# Mutating a nanobody against the iron transporter FeoA

Target, FeoA from the Terrabacteria group: MYLCDGTVGNSYKVKEIKLPINIEKRLEALGMTQGTPIEVLNSKGHGILIVKIRGTRFALGRNITKNILVG

Starting nanobody, numbered sequentially along the chain: EVQLVESGGGVVQPGGSLRLSCAASGFTFSRGIMYWYRQAAGIERELIASITPRGRTSYVDSVKGRFTISRDNSENTMYLQMNSLRAEDTGLYYCASEYIYPYRGERVLDFYWGQGTLVTVSS

A model of the two together, with the target as the first chain:
């Protein structure tokens, strides 16, 4: 499943980031590495999610969240 | 709605030149980091050039000295001037943007890309 379909209150583990390598590396530097839990804190609609990664809060748009495969 | 539309691709002989354009709409173009990517058949999409809002450029070594990225913020358009083209430059060329925007009390990070324009370098 993709992160954009994640449910508020749940955590998901990153399986694959299907974005260009330079963007993938920036997300990995924020802690979004394979196996790292991503907690979905809130949804702003249209695939825009507020997530928590290694204790830090981020707001991610649909073009990012629809391209992160999670499990 | 953010849209990025590439144009200017075509068939050209080795040593020739092409100029690609990327027309942008639906966001504050002058604040976006802009990118050019290319994708040859069977290969992952490769970042080849970038330009910041203030005009700072970066290139991968394989295009340095041959390609020039530029932007015209008044026309919401980015360009890629490609000179001394080689057969290995053949591929689908994409423009893309990284942009942070306000939405419902948040600073939302997102990434946008176009559909691509085909460049074929063959004799």

All structures and binding effects here come from computation, not measurement.

## Trial 1

Phenylalanine goes in place of the binder's Ile33, a CDR1 residue with no lasting target contact. The mutation is predicted to be neutral for binding. The ring only grazes target Arg26, probably too lightly to matter, and Ile33 stays.

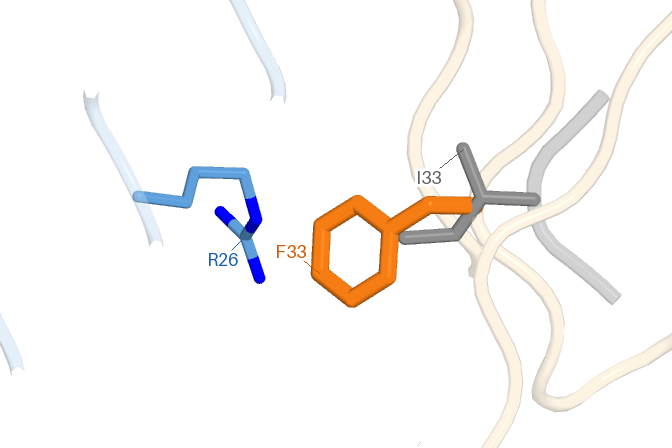
Phenylalanine (orange) in place of Ile33 (gray), with target Arg26 (blue). These views use one predicted model apiece and draw its polar contacts as dashes; the discussion ignores those that don't recur across predictions.

## Trial 2

Tyrosine goes in place of Phe111 in CDR3, which rests against target Pro20 and Ile23 and hydrogen-bonds through its backbone to Asn63. The variant is modelled to be as good a FeoA binder as the best design so far.

Tyr111 keeps the backbone bond and the Ile23 contact, exchanges Pro20 for Ile64, and hydrogen-bonds to target Arg26. Gains and losses may cancel. Phe111 stays.

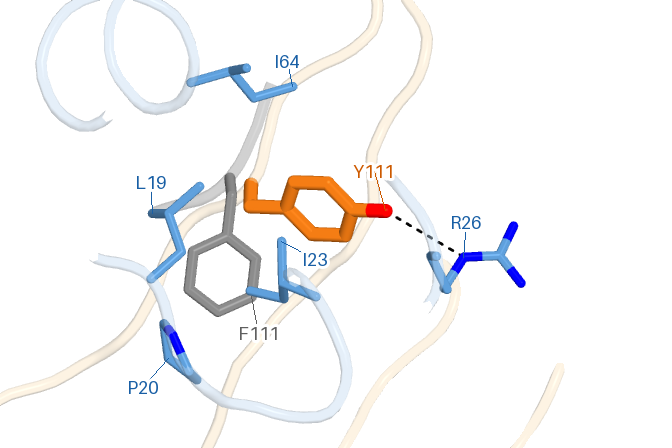
Tyrosine in place of Phe111, with target Pro20, Ile23, Arg26 and Ile64.

## Trial 3

Tyrosine goes in place of Asp110 in CDR3, which lies against target Gly61 and Asn63 and hydrogen-bonds to the backbone of Arg62, Asn63 and Ile64. If tested, this variant is expected to come out far behind the best design so far.

Its position on FeoA cannot be predicted reliably. A small carboxylate suits a run of backbone NH groups, and a bulky ring probably cannot fill that role. Asp110 stays.

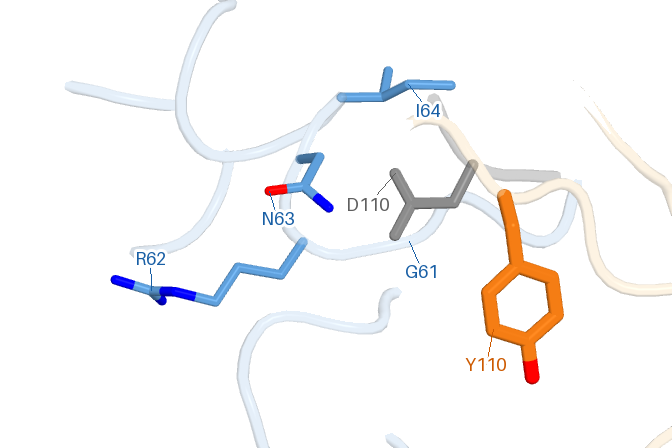
Tyrosine in place of Asp110, laid onto the earlier design's pose, with target Gly61, Arg62, Asn63 and Ile64.

## Trial 4

Threonine goes in place of Asp110, the partner of the target backbone from Arg62 to Ile64. The binder bearing it is predicted to engage FeoA less tightly than the best design so far does.

Thr110 only brushes target Gly61, Asn63 and Ile64, and the hydrogen bonds are gone. Being small and polar is apparently not enough here, so Asp110 stays.

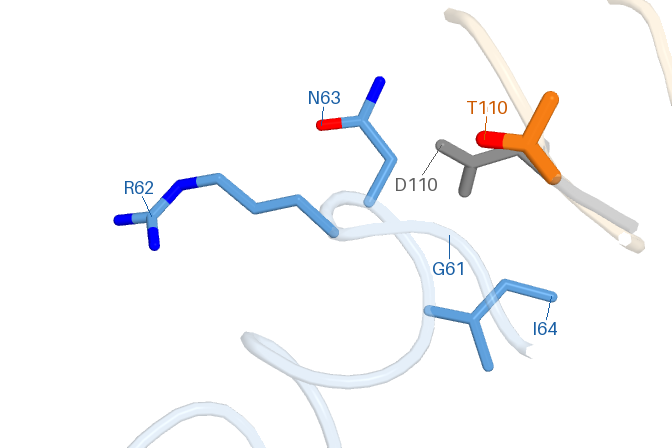
Threonine in place of Asp110, with target Gly61, Arg62, Asn63 and Ile64.

## Trial 5

Phenylalanine goes in place of Leu109 in CDR3, which pairs backbone to backbone with target Ala59 and Gly61 and sits against Leu60 and Ile64. In this binder, the mutation is computed to be a neutral change.

Phe109 keeps these contacts and also reaches target Leu27. The hydrophobic patch seems to accept either side chain. Leu109 stays.

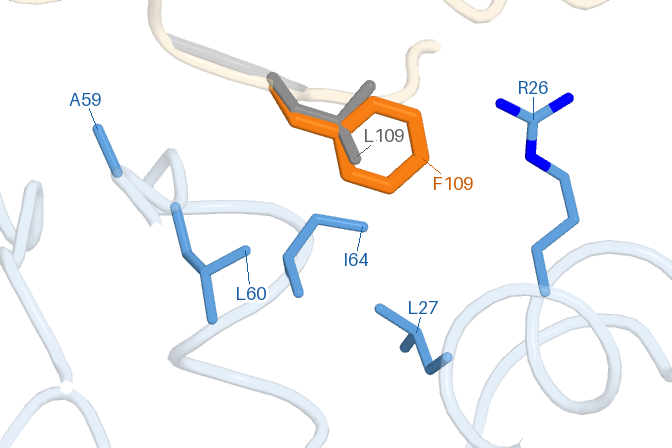
Phenylalanine in place of Leu109, with target Leu27, Ala59, Leu60 and Ile64.

## Trial 6

This trial evaluates tyrosine in place of Glu98, a CDR3 residue that lies along target Arg26 and forms a salt bridge with it. This binder is predicted to bind more strongly than the best design so far.

Tyr98 gives up the salt bridge but packs against target Ile23 as well as Arg26, and the binder's Tyr35 gains a hydrogen bond to Arg26. The ring likely covers nonpolar surface on this helix while the arginine still finds a polar partner. Tyr98 is carried forward.

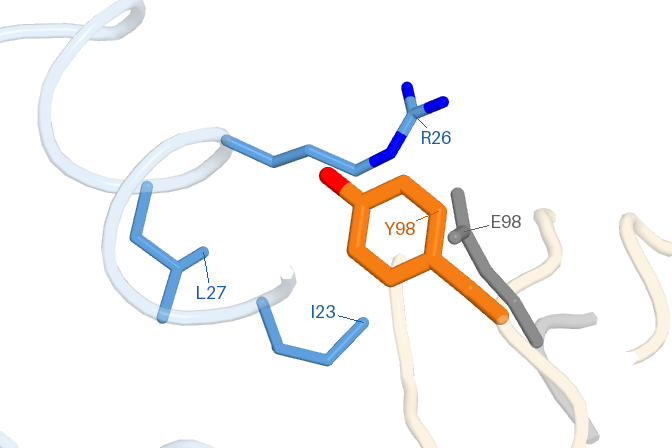
Tyrosine in place of Glu98, with target Ile23, Arg26 and Leu27.

## Trial 7

Tyrosine goes in place of Arg107 in CDR3, which only skims target Ala59. The predicted effect on binding is neutral. Tyr107 touches Ala59 just as lightly, and the binder's Tyr112 loses its packing against target Asn63. Neither side chain at 107 appears to contribute much, and Arg107 stays.

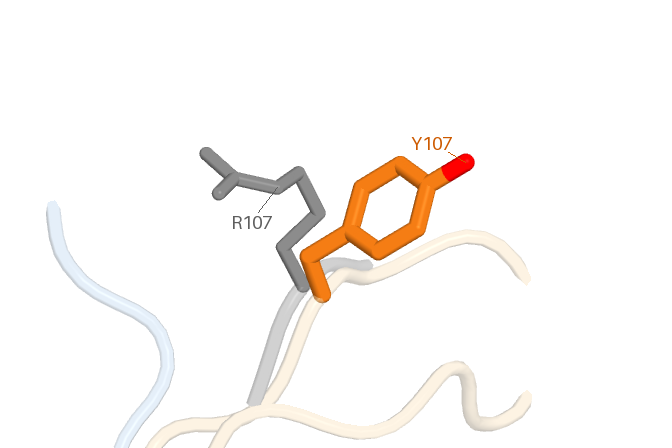
Tyrosine in place of Arg107, with no target residue near enough to draw.

## Trial 8

Phenylalanine goes in place of Tyr101 in CDR3, which makes marginal contact with target Ile48. Against FeoA, the variant is computed to match the best design so far. The contact remains marginal, suggesting that the hydroxyl is dispensable, and the binder's Tyr112 again eases off target Asn63. Tyr101 stays.

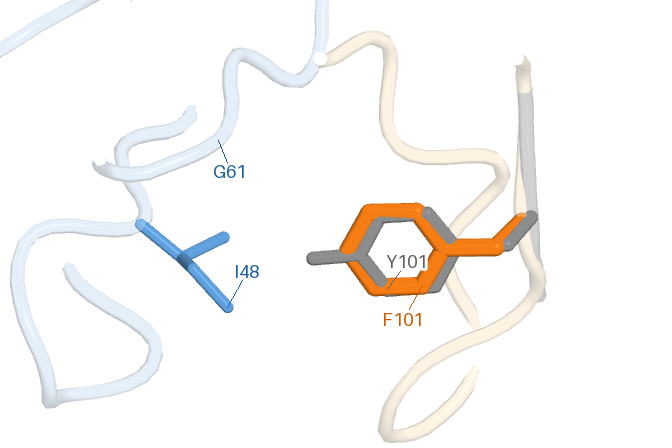
Phenylalanine in place of Tyr101, with target Ile48 and Gly61.

## Trial 9

Tryptophan goes in place of Tyr103 in CDR3, which leans on the target strand residues Lys44 and Ile48. In a test, the variant is expected to come out level with the best design so far. The larger ring meets the same residues and seems to add nothing useful. Tyr103 stays.

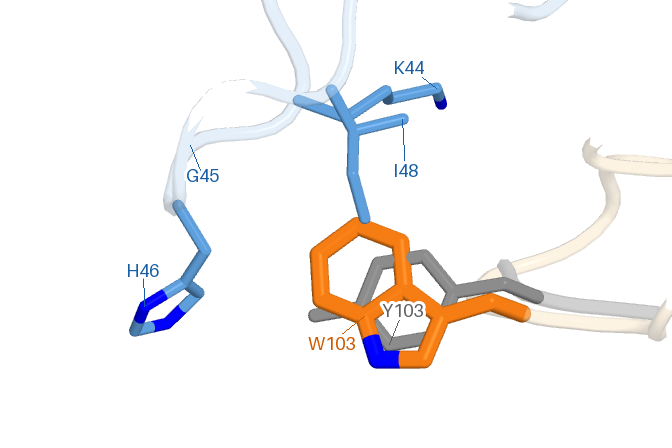
Tryptophan in place of Tyr103, with target Lys44, Gly45, His46 and Ile48.

## Trial 10

Isoleucine goes in place of Phe29, a CDR1 residue without a persistent target contact. The resulting binder is modelled to hold FeoA more tightly than the best design so far does.

Ile29 makes no persistent contact either, and the binder's Tyr112 loses its packing against target Asn63. The contacts do not explain the gain, though an effect on the shape of CDR1 is possible. Ile29 is carried forward.

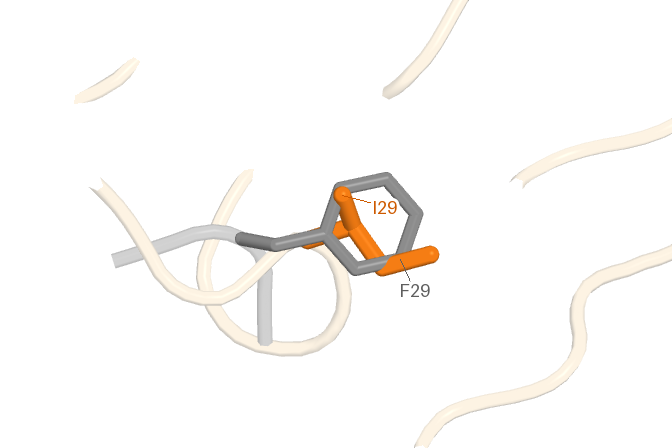
Isoleucine in place of Phe29, with no target residue near enough to draw.

## Trial 11

Phenylalanine again goes in place of Ile33, which now grazes target Arg26. Introduced into this binder, it is predicted to be a neutral change. The ring settles against Arg26, but may add little because the binder's Tyr35 and Tyr98 already engage that residue. Ile33 stays.

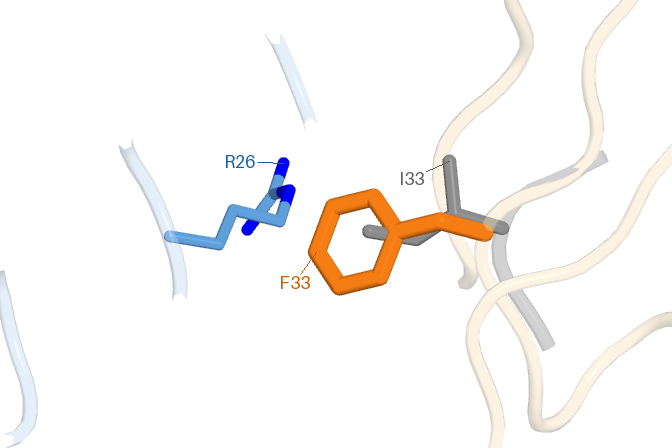
Phenylalanine in place of Ile33, with target Arg26.

## Trial 12

Next is isoleucine in place of Tyr103, whose ring contacts target Lys44 and Ile48. This binder is computed to bind as strongly as the best design so far.

Ile103 keeps only a light touch on Ile48, while the binder's Ile33 closes onto target Arg26. Either the ring's packing is worth little or the new contact offsets its loss. Tyr103 stays.

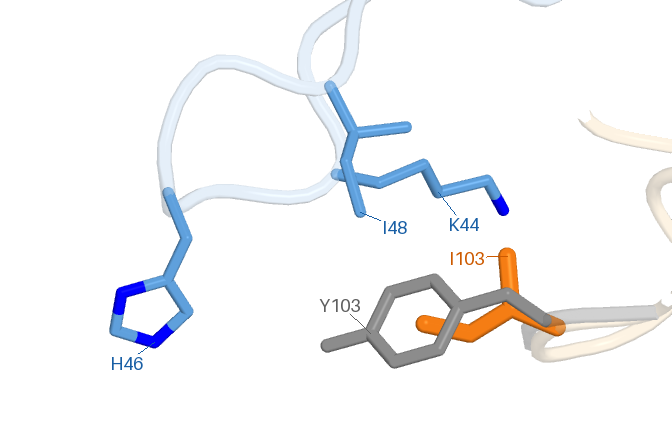
Isoleucine in place of Tyr103, with target Lys44, His46 and Ile48.

## Trial 13

Asparagine goes in place of Tyr112 in CDR3, which by now only brushes target Asn63. The mutation is predicted to be favorable for binding.

Asn112 hydrogen-bonds to Asn63, and the binder's Ile33 gains packing against target Arg26. A short amide, able to donate and accept hydrogen bonds, probably suits the target's asparagine better than a loosely placed ring. Asn112 is carried forward.

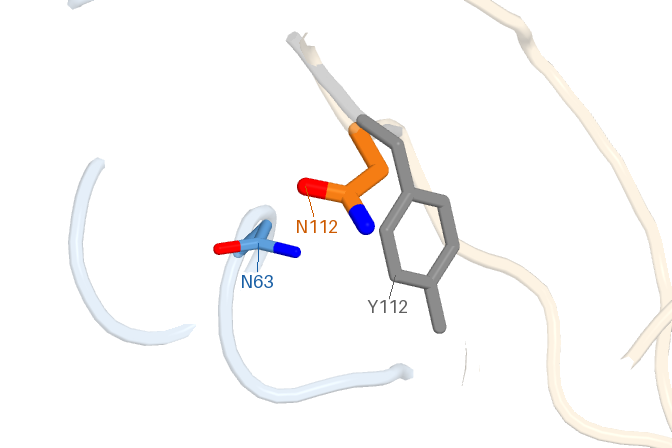
Asparagine in place of Tyr112, with target Asn63.

## Trial 14

Aspartate goes in place of Tyr103, which sits against target Lys44 and Ile48. The variant is modelled to be as good a binder as the best design so far.

Asp103 only skims those residues and forms no salt bridge with the lysine. The binder's Arg104 gains packing against Lys44, while its Glu106 loses a salt bridge there. Contacts in this region seem to rearrange at little cost. Tyr103 stays.

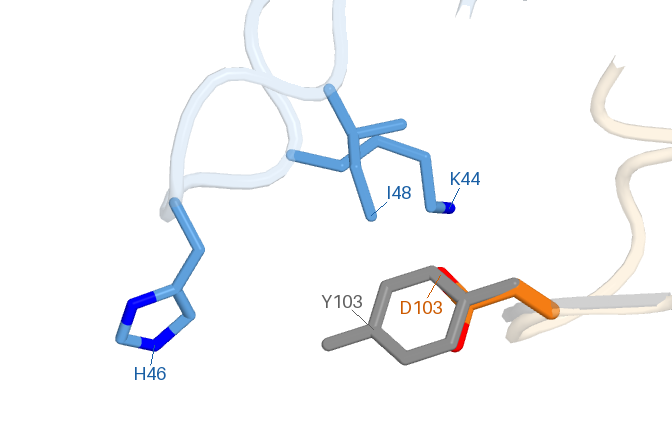
Aspartate in place of Tyr103, with target Lys44, His46 and Ile48.

## Trial 15

Leucine goes in place of Tyr103, the neighbor of target Lys44 and Ile48. If tested, it is expected to finish level with the best design so far.

Leu103 packs against Ile48 alone. The binder's Arg104 loses its backbone hydrogen bond to target Lys44, and Asp110 gains a hydrogen bond to target Asn63. Position 103 evidently has no need of an aromatic ring, but Tyr103 stays.

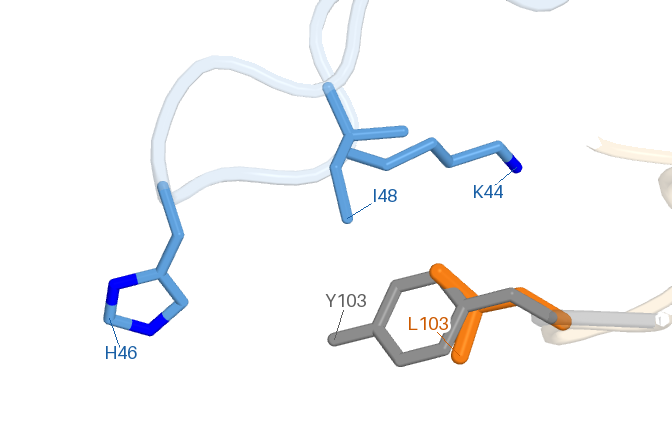
Leucine in place of Tyr103, with target Lys44, His46 and Ile48.

## Trial 16

Glutamine goes in place of Glu106 in CDR3, which contacts target Lys44, Ile50 and Ala59 and forms salt bridges with Lys44 and Arg57. The binder bearing it is predicted to engage FeoA as tightly as the best design so far does.

Gln106 retains only the packing against Lys44 and Ile50. The salt bridges may bring little net benefit, as is common where water competes for the charges. Glu106 stays.

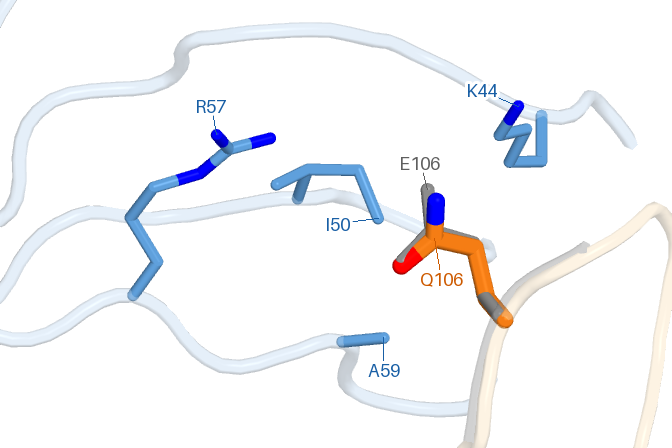
Glutamine in place of Glu106, with target Lys44, Ile50, Arg57 and Ala59.

## Trial 17

Phenylalanine goes in place of Arg107, which has only a glancing contact with target Ala59. In this binder, the change is computed to be neutral. Phe107 gets no better purchase on Ala59, again suggesting a peripheral side chain. Arg107 stays.

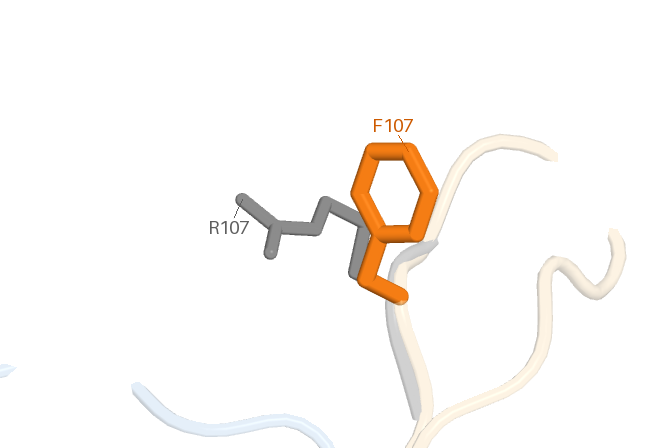
Phenylalanine in place of Arg107, with no target residue near enough to draw.

## Trial 18

This trial evaluates tryptophan in place of Val108, a CDR3 residue nestled against target Ile48, Ala59 and Leu60. This binder is predicted to bind far more weakly than the best design so far.

Trp108 keeps Ile48 and Ala59 but loses Leu60. The binder's Tyr103 comes off target Lys44 and Ile48, and Ile33 comes off target Arg26. Meanwhile Arg107 gains packing against target Phe58 and backbone pairing with Ala59, and Leu109 reaches target Leu30. The indole is probably too large for the site and pushes CDR3 into a poorer fit despite these new contacts. Val108 stays.

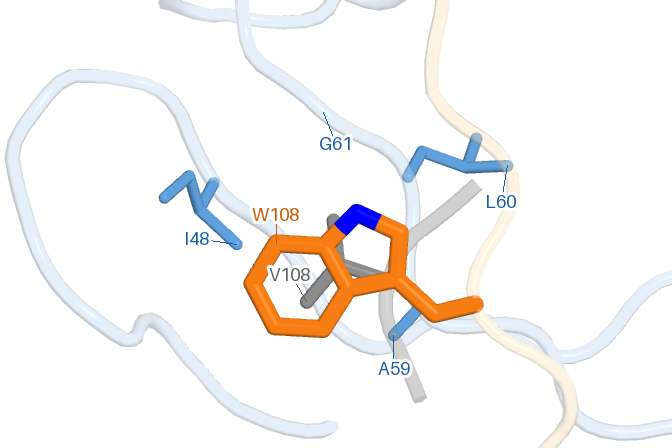
Tryptophan in place of Val108, with target Ile48, Ala59, Leu60 and Gly61.

## Trial 19

Aspartate goes in place of Tyr98, which covers target Ile23 and Arg26. The mutation is predicted to be strongly unfavorable for binding.

Asp98 forms a salt bridge with Arg26 but loses the ring's packing, while the binder's Tyr37 gains packing against target Asn22. As with glutamate, charge pairing here seems worth less than covering the helix. Tyr98 stays.

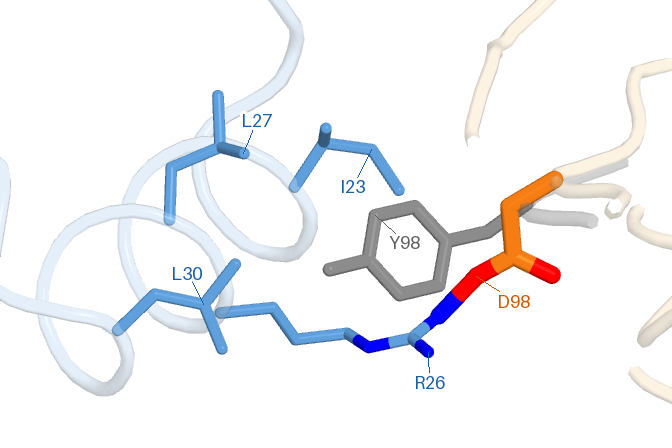
Aspartate in place of Tyr98, with target Ile23, Arg26, Leu27 and Leu30.

## The final design and what FeoA wants

The best design overall carries isoleucine in place of Phe29, tyrosine in place of Glu98 and asparagine in place of Tyr112. It is predicted to bind far better than the starting nanobody, and its interface is modelled with confidence.

Final nanobody: EVQLVESGGGVVQPGGSLRLSCAASGFTISRGIMYWYRQAAGIERELIASITPRGRTSYVDSVKGRFTISRDNSENTMYLQMNSLRAEDTGLYYCASYYIYPYRGERVLDFNWGQGTLVTVSS

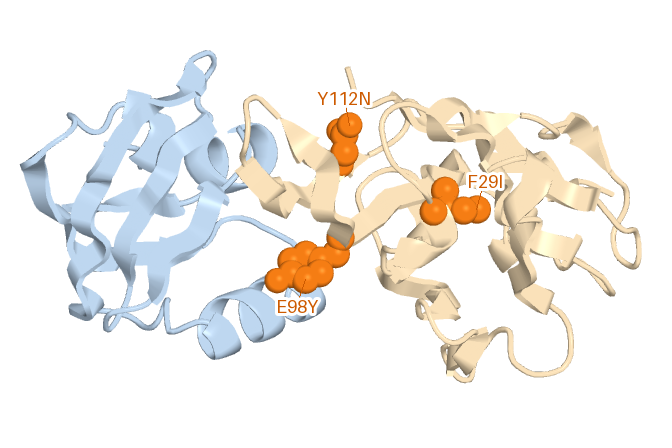
The final complex, with FeoA pale blue, the nanobody pale orange and the side chains that differ from the start as orange spheres.

The predictions favor an interface built on binder residues 108 to 111. Position 108 suits a compact hydrophobic side chain against target Ile48, Ala59 and Leu60. Position 109 takes leucine or phenylalanine and pairs its backbone with target Ala59 and Gly61. Position 110 favors aspartate, bonded to the target backbone from Arg62 to Ile64, and position 111 takes phenylalanine or tyrosine against target Ile23.

Around this core, the predictions favor tyrosine at 98 over target Ile23 and Arg26, supported by the binder's Ile33 and Tyr35, and asparagine at 112 facing target Asn63. Framework residues Tyr37, Leu47 and Trp113 meet the target around Pro20 and Asn22, but their importance is untested. Isoleucine is preferred to phenylalanine at 29 for reasons the contacts do not show. Binder positions 33, 101, 103, 106 and 107 tolerate the mutations tried without predicted gain.

The changes to avoid, by these predictions, are a bulky ring at 108, the loss of aspartate at 110, and an acidic residue at 98 that trades packing for a salt bridge.